# Reviewing a minibinder against a Mucilaginibacter DUF7684 protein

The surface that the starting binder covered on the DUF7684 domain-containing protein from Mucilaginibacter took in a helix, the loop after it, neighboring strands and the C-terminal tail. It offered aromatic side chains, an acidic group and exposed backbone. All structures and outcomes here were computed predictions, and none was measured in a laboratory.

Target sequence: MIHLTTVNNRKVLYQRYSTELPWSKYFPTQNWLAFVVVKNQAKTKLIEISNKLINNNACFICSSGVQGELLHDIIDEEIMFRQVDIDDLYLPPFDIVTTWHNDIAEGLWYATKAACNDPTKIDKVVCLDASESGIEPEILELLLKFNAGYIPD

Starting binder, 94 residues: MSEEERRERKKENVREAQRKLFKELSEADTLAEVKKAGGKFHRRVVAQLEDPREVNLFFQEIFRRADKIPEVEDLKELLRSAFEDELDEILDLI

Predicted complex (target, then binder):
């Protein structure tokens, strides 16, 4: 996991998604937002990502990339399933806010500059890259532009 | 430029953003296009605010409701109504 920069008093981190990632060792467990870029992932992988985000207390989840809407819907369905299930399924002690954004720049701006979940504060953003080629340079370029005052058109 | 002049220019920028929103809504044919118009309005408003937190919470609630609307014309009406009703409150934050 790589620290890219800080935007809006939010530490922005980057990680390529892998099923083997030891989430409990490397990911934040409180006060964090997931910005997730998804492309060419099987539905089973999207369900896996959804469960890991919820289990690790992401308080806000921004889904982006060509599968952004699909991941968003999977996450909402999982949250609703856990709310009504009688089997002691884990949910964090706050309402998880979820959004989706077709455009990566618009989504990343929202994740860093606009997203709120009061009273749960967001002081960390993890850019979780589940794309086929990796987008770290694009994300870093956008973050630097946001710090310079750029707002996506 | 005086503070009063700067503030009035920011208010006019928000009024122009709303006019652009309603034009973009009238031209939109899909849910994605309507959502994009709403997002542009949000960013244009935030650009005029020193503290966008209250506005961000308002937009977040509207967008959460919007994600549940399956019909394009119903979605347009949600955004049009919400942002007509709230313009004066947004201007008061400037």
């Amino acid at each position: 996991m790589i620290h890219l920069t800080t935007v809006n008093n939010r530490k922005v981190l980057y990680q390529r998604y892998s099923t083997e990632l030891p989430w409990s060792k490397y990911f934040p467990t409180q006060n964090w937002l997931a910005f997730v870029v998804v492309k060419n992932q099987a539905k089973t992988k999207l369900i896996e990502i959804s469960n890991k985000l919820i289990n690790n207390n992401a308080c806000f989840i921004c889904s982006s990339g060509v599968q952004g809407e699909l991941l968003h819907d999977i996450i909402d369905e999982e949250i609703m399933f856990r709310q009504v299930d009688i089997d002691d399924l884990y949910l964090p002690p706050f309402d998880i806010v979820t959004t989706w954004h077709n455009d990566i720049a618009e989504g990343l701006w929202y994740a860093t500059k606009a997203a709120c979940n009061d009273p749960t504060k967001i002081d960390k953003v993890v850019c979780l890259d589940a794309s086929e080629s990796g987008i770290e340079p694009e994300i870093l370029e956008l973050l630097l532009k946001f710090n310079a005052g750029y707002i996506p058109d | 430029m005086s503070e009063e002049e700067r503030r009035e220019r920011k208010k006019e920028n928000v009024r122009e953003a709303q006019r652009k929103l309603f034009k973009e809504l009238s031209e939109a044919d899909t849910l994605a296009e309507v959502k994009k118009a709403g997002g542009k309005f949000h960013r244009r408003v935030v650009a005029q605010l020193e503290d966008p937190r209250e506005v961000n919470l308002f937009f977040q609630e509207i967008f959460r409701r919007a994600d549940k609307i399956p019909e394009v014309e119903d979605l347009k009406e949600l955004l049009r109504s919400a942002f007509e009703d709230e313009l004066d409150e947004i201007l008061d934050l400037i």

From binder helix 2, K35 touched target W100, H42 and V46 rested on target W109, and K36 and R43 formed salt bridges with target E106. From helix 3, N56, L57 and Q60 met the target loop around A114 and C116. Each design was built on the best one so far, called the baseline, and compared with it. All changes were made in the binder.

## K35->H/P52->Y/D67->E

The K35->H/P52->Y/D67->E variant's predicted binding fell far short of the baseline. K35 had lain against target W100 and hydrogen-bonded to its backbone, whereas P52 had no steady partner and D67 only grazed the target. The variant could not be placed reliably, so its contacts offered no explanation, and the starting design was kept.

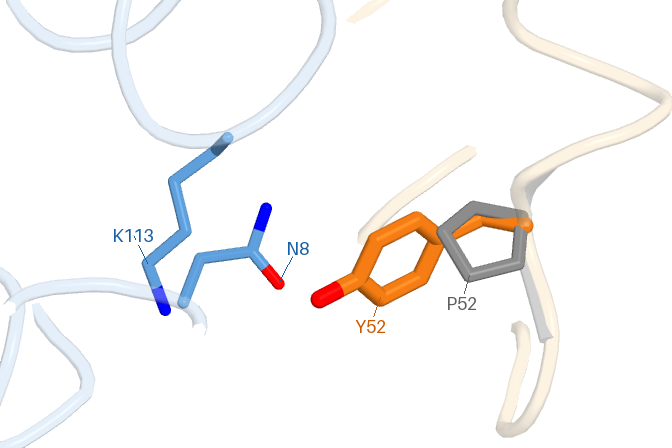
P52->Y overlaid on the earlier pose near target N8 and K113, with the old side chain gray, the new one orange and target residues blue. Throughout, dashed lines are the polar contacts of just the one model drawn; the text follows the consensus of the predictions, so the two can differ.

## K36->R/L57->S/Q60->M

With K36->R/L57->S/Q60->M, affinity was expected to drop sharply. No dependable pose emerged. Arginine preserved the charge that K36 had presented to target E106, but serine offered less surface than L57 had to target C116. Methionine also lacked the amide of Q60, which had bonded to that cysteine's backbone. Either loss could have weakened the modelled hold on the loop.

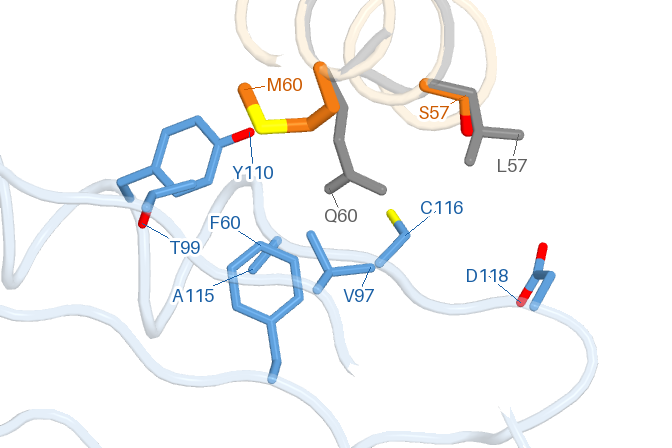
Q60->M/L57->S overlaid on the earlier pose near target F60, V97, Y110 and C116.

## K35->H/G39->F/Q60->N

After K35->H/G39->F/Q60->N, predicted affinity was higher. Where glycine had made no steady contact, F39 set a ring against target H101 and Y110. The shorter N60 left target F60 and V97, hydrogen-bonding instead to target Y110 and the A114 backbone. Binder F63 and R64 also gained contacts, although H35 only brushed target W100.

Filling the space beside the target's aromatic residues plausibly helped, but no change was tested alone. All three were carried forward.

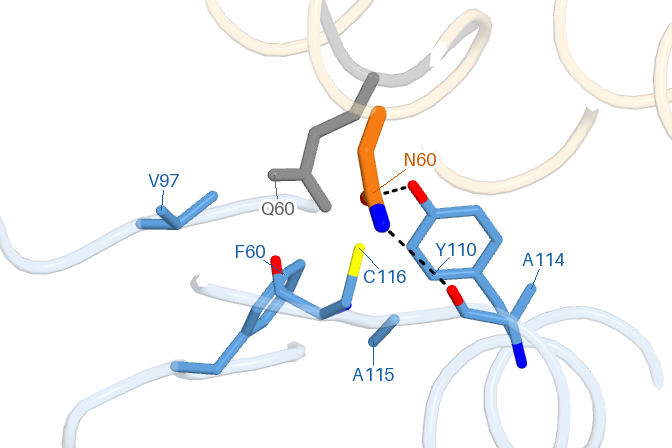
Q60->N among target F60, V97, Y110, A114, A115 and C116.

## R53->K/N56->S/D67->E

The predicted effect of R53->K/N56->S/D67->E was binding of about the same strength. K53 gained a salt bridge with target D118, and S56 bonded to the backbone of target A114, but binder N60 lost both its hydrogen bonds. E67, like the aspartate before it, bonded to target H72 while sitting near the similarly charged target D76. Gains and losses seemed to cancel, and the baseline stood.

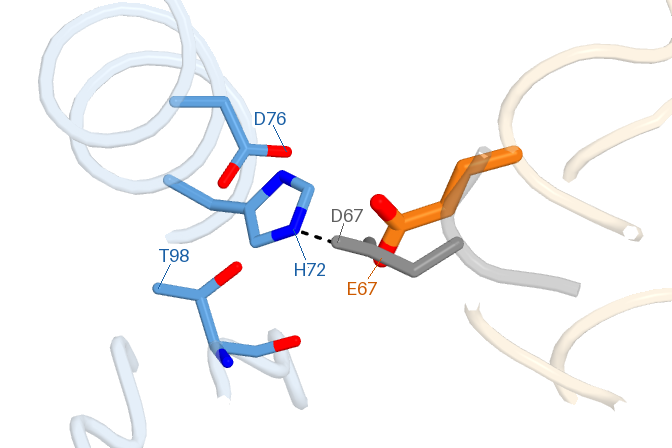
D67->E beside target H72, D76 and T98.

## F39->I/N60->D/R64->S

The F39->I/N60->D/R64->S variant badly underperformed the baseline in modelled binding and had no settled placement. Isoleucine removed the flat ring that had met target H101 and Y110. Aspartate could not donate a hydrogen bond to the target backbone as N60 had, and serine was probably too short to replace the bond from R64 to target N117. Any of these could have contributed.

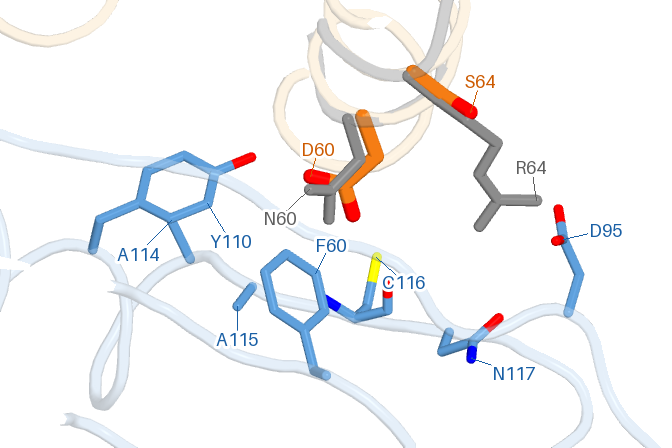
N60->D/R64->S overlaid on the earlier pose near target D95, Y110, A114 and N117.

## V46->I/F63->V/R64->N

With V46->I/F63->V/R64->N, a large decrease in affinity was predicted. V46 had rested on target W109, F63 had rested on target Y110, and R64 had bonded to target N117. The first side chain grew and the other two shrank, but without a trustworthy pose the cause remained unclear.

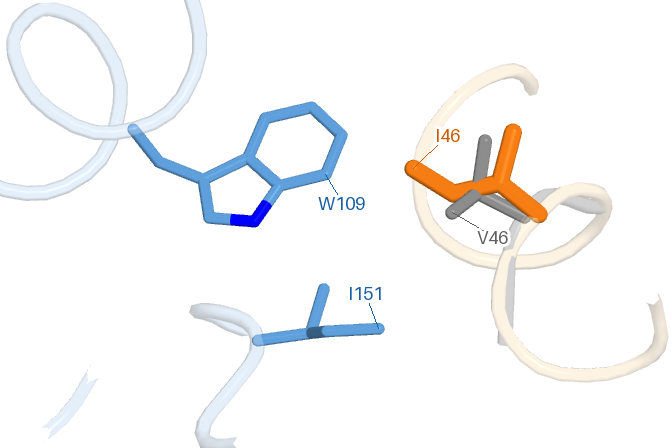
V46->I overlaid on the earlier pose beside target W109 and I151.

## H42->V/R44->H/P52->Y

After H42->V/R44->H/P52->Y, computed affinity rose. Unlike proline, Y52 reached the target, hydrogen-bonding to its N8 and K113 backbone and lying against its A114. V42 gave up most of the histidine's contact with target W109 and Y110, and H44 merely skimmed the tail. Elsewhere, binder H35 and R43 gained hydrogen bonds, while N60 lost its earlier ones.

Tyrosine, with both a ring and a hydroxyl, may have helped by extending the interface. It had also been in the first design, which fared poorly, so any benefit apparently depended on the surrounding sequence. This variant became the baseline.

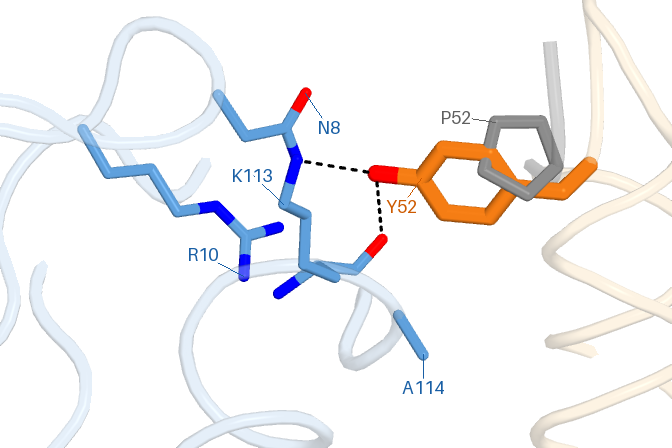
P52->Y near target N8, R10, K113 and A114, with the old binder overlaid on the new pose.

## K36->N/N56->I/K68->Y

K36->N/N56->I/K68->Y was expected to make binding neither clearly stronger nor weaker. N36 lost the salt bridge to target E106. I56 exchanged a backbone hydrogen bond for broader packing over target Y110 and the loop, and Y68 found target M80 where lysine had been free. The added nonpolar contact may have offset the polar losses. These changes were not kept.

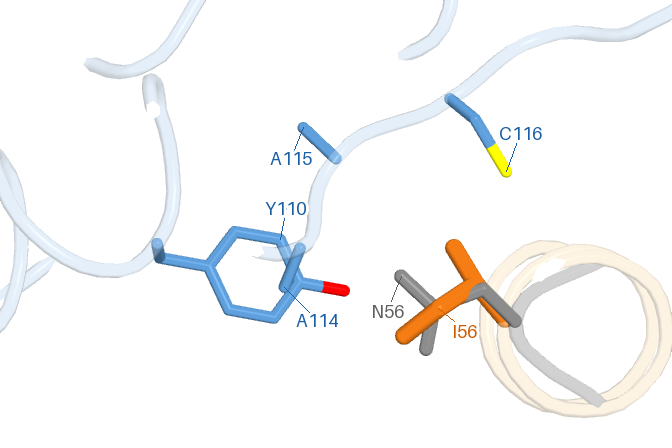
N56->I beside target Y110, A114, A115 and C116.

## R43->K/V46->S/N56->G

The R43->K/V46->S/N56->G variant's predicted binding trailed the baseline by a wide margin. K43 retained the salt bridge to target E106 and the bonds to the tail backbone, but packed less extensively than arginine. S46 scarcely reached target W109 and A114, which valine had covered, and G56 surrendered the asparagine's hold on the loop. Preserving charge at position 43 was not enough, which suggested that close packing mattered too.

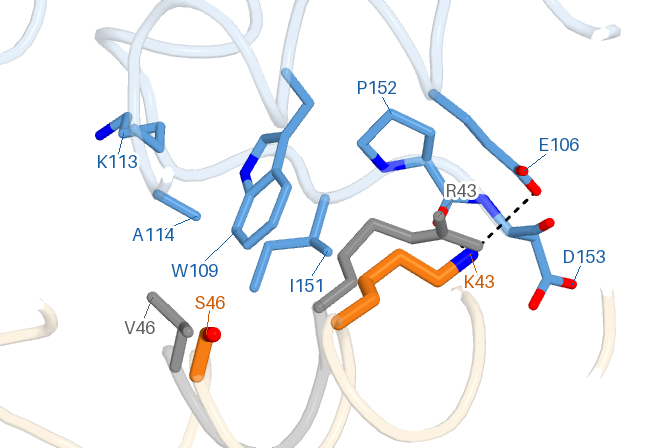
R43->K/V46->S with target E106, W109, A114, I151, P152 and D153.

## A32->E/H44->K/R53->K

With A32->E/H44->K/R53->K, affinity was predicted to stay roughly put. E32 reached farther than alanine, lying against target W100 and bonding to target N102. K44 lost a marginal contact with the tail, while K53 left target C116 but kept the salt bridge to target D118. The new contacts brought no evident advantage, and the baseline was retained.

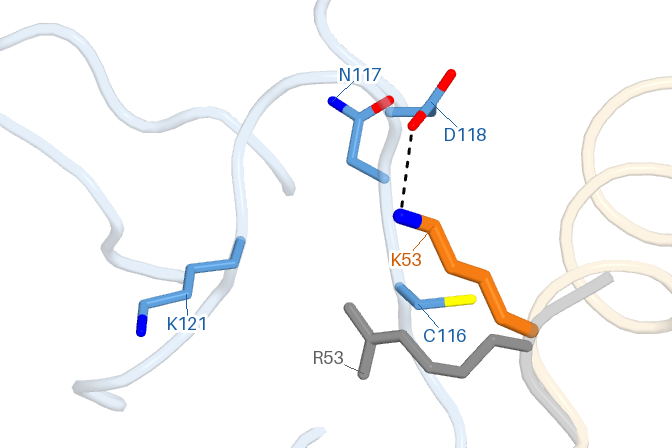
R53->K near target C116, N117, D118 and K121.

## L57->K/D67->E/K68->R

After L57->K/D67->E/K68->R, modelled affinity was much lower, with no reliable pose. L57 had covered target C116, N117 and D118, D67 had bonded to target H72, and K68 had lacked a steady partner. Since D67->E had appeared in a neutral design, putting a charge in place of the packed leucine was the leading suspect, though unproven.

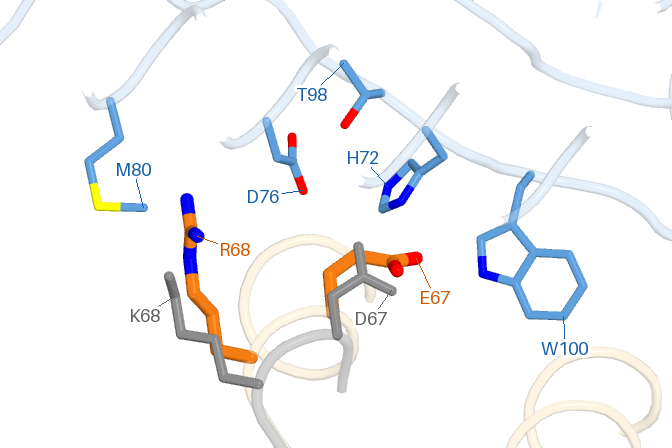
D67->E/K68->R near target H72, D76, M80, T98 and W100.

## A32->K/G38->H/R53->Y

A32->K/G38->H/R53->Y was predicted to make binding far weaker. A32 and G38 had made little or no target contact, whereas R53 had formed a salt bridge with target D118 that tyrosine could not replace. Histidine might also have crowded the space around glycine. The placement was too uncertain to separate these explanations.

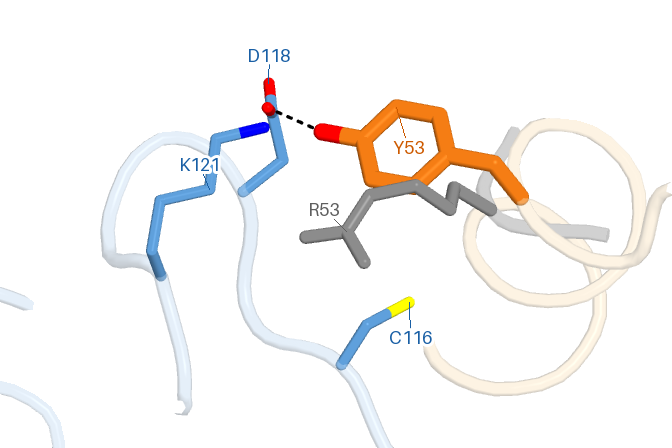
R53->Y near target C116, D118 and K121.

## H44->Y/R53->A/K68->L

The H44->Y/R53->A/K68->L variant greatly underperformed the baseline in predicted binding and yielded no convincing pose. H44 and K68 had been peripheral, while alanine removed both the charge that R53 offered target D118 and its packing against target C116. Together with the lysine and tyrosine results, this suggested that position 53 needed a positive charge.

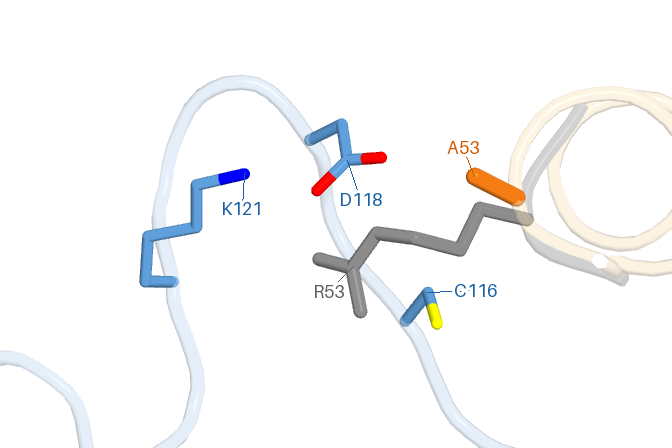
R53->A near target C116, D118 and K121.

## A32->K/N56->S/F63->N

With A32->K/N56->S/F63->N, affinity was expected to increase. K32 lay along target W100, which alanine had only grazed, and formed a salt bridge with target E69. S56 kept the asparagine's bond to the target A114 backbone and added one to that of C116. F63 had by then lost steady contact, and N63 bonded to the backbone of target T98.

Each change added a polar interaction, so none could take sole credit, and all were adopted. The result also pointed toward G38->H or R53->Y as the trouble in the earlier design containing K32.

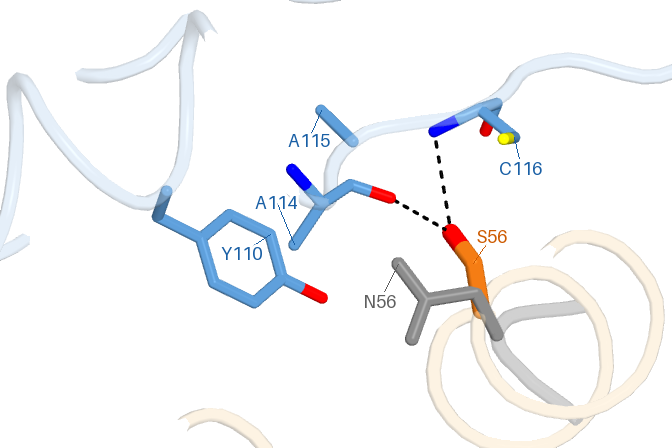
N56->S beside target Y110, A114, A115 and C116.

## K36->R/F39->R/N60->E

After K36->R/F39->R/N60->E, predicted affinity was far lower, and the binder had no clear placement. R36 could in principle still have paired with target E106. R39, however, put a charge where phenylalanine had nestled against target T99, H101 and Y110, and E60 lacked the amide that N60 had offered the target C116 backbone. Those two seemed the likelier causes, although both designs containing K36->R fared poorly.

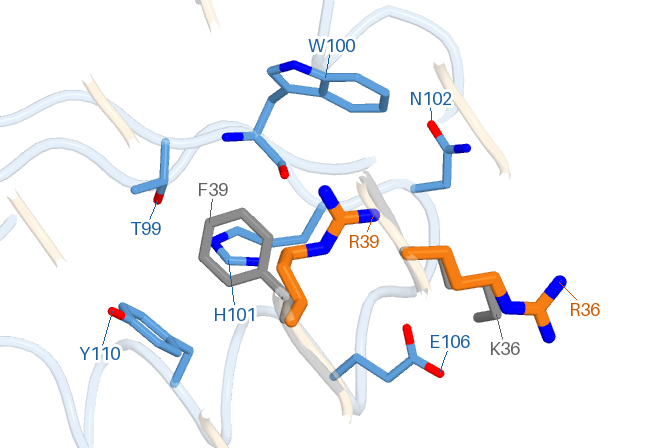
F39->R/K36->R overlaid on the earlier pose near target T99, H101, E106 and Y110.

## The best design overall

The best design combined K35->H/G39->F/Q60->N, H42->V/R44->H/P52->Y and A32->K/N56->S/F63->N. Its interface was modelled with confidence, and its predicted binding was far better than that of the starting binder.

Final sequence: MSEEERRERKKENVREAQRKLFKELSEADTLKEVHKAGFKFVRHVVAQLEDYREVSLFFNEINRRADKIPEVEDLKELLRSAFEDELDEILDLI

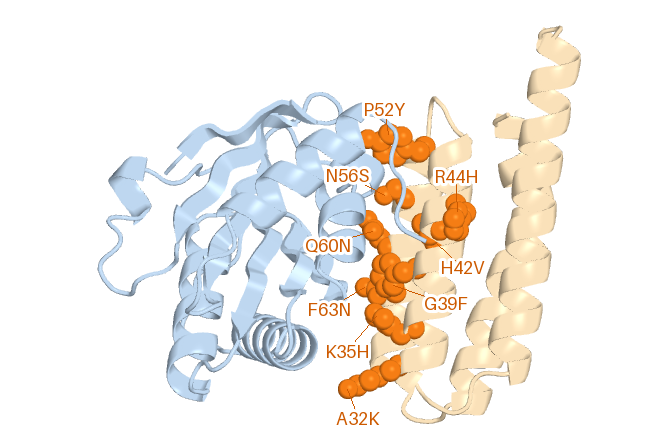
The whole final complex, with the target pale blue, the binder pale orange and side chains that differ from the start as orange spheres.

## What this target wanted from a binder

Because changes came in groups, preferences at single positions remained inferences. On binder helix 2, the predictions favored an aromatic ring at 39 against target H101 and Y110, valine at 46 on target W109, and arginine at 43 spanning target E106 and the tail. Lysines at 32 and 36 paired with target E69 and E106, though the latter pairing appeared replaceable.

On helix 3, they favored tyrosine at 52, a positive charge at 53 facing target D118, and leucine at 57 over the loop. Small, neutral hydrogen-bonding side chains at 56, 60 and 63 suited the target's exposed backbone, with isoleucine also tolerated at 56.

The predictions disfavored designs that removed the ring at binder position 39, put an acid or methionine at 60, made 57 polar, removed the charge at 53, or trimmed 43, 46 and 56 together.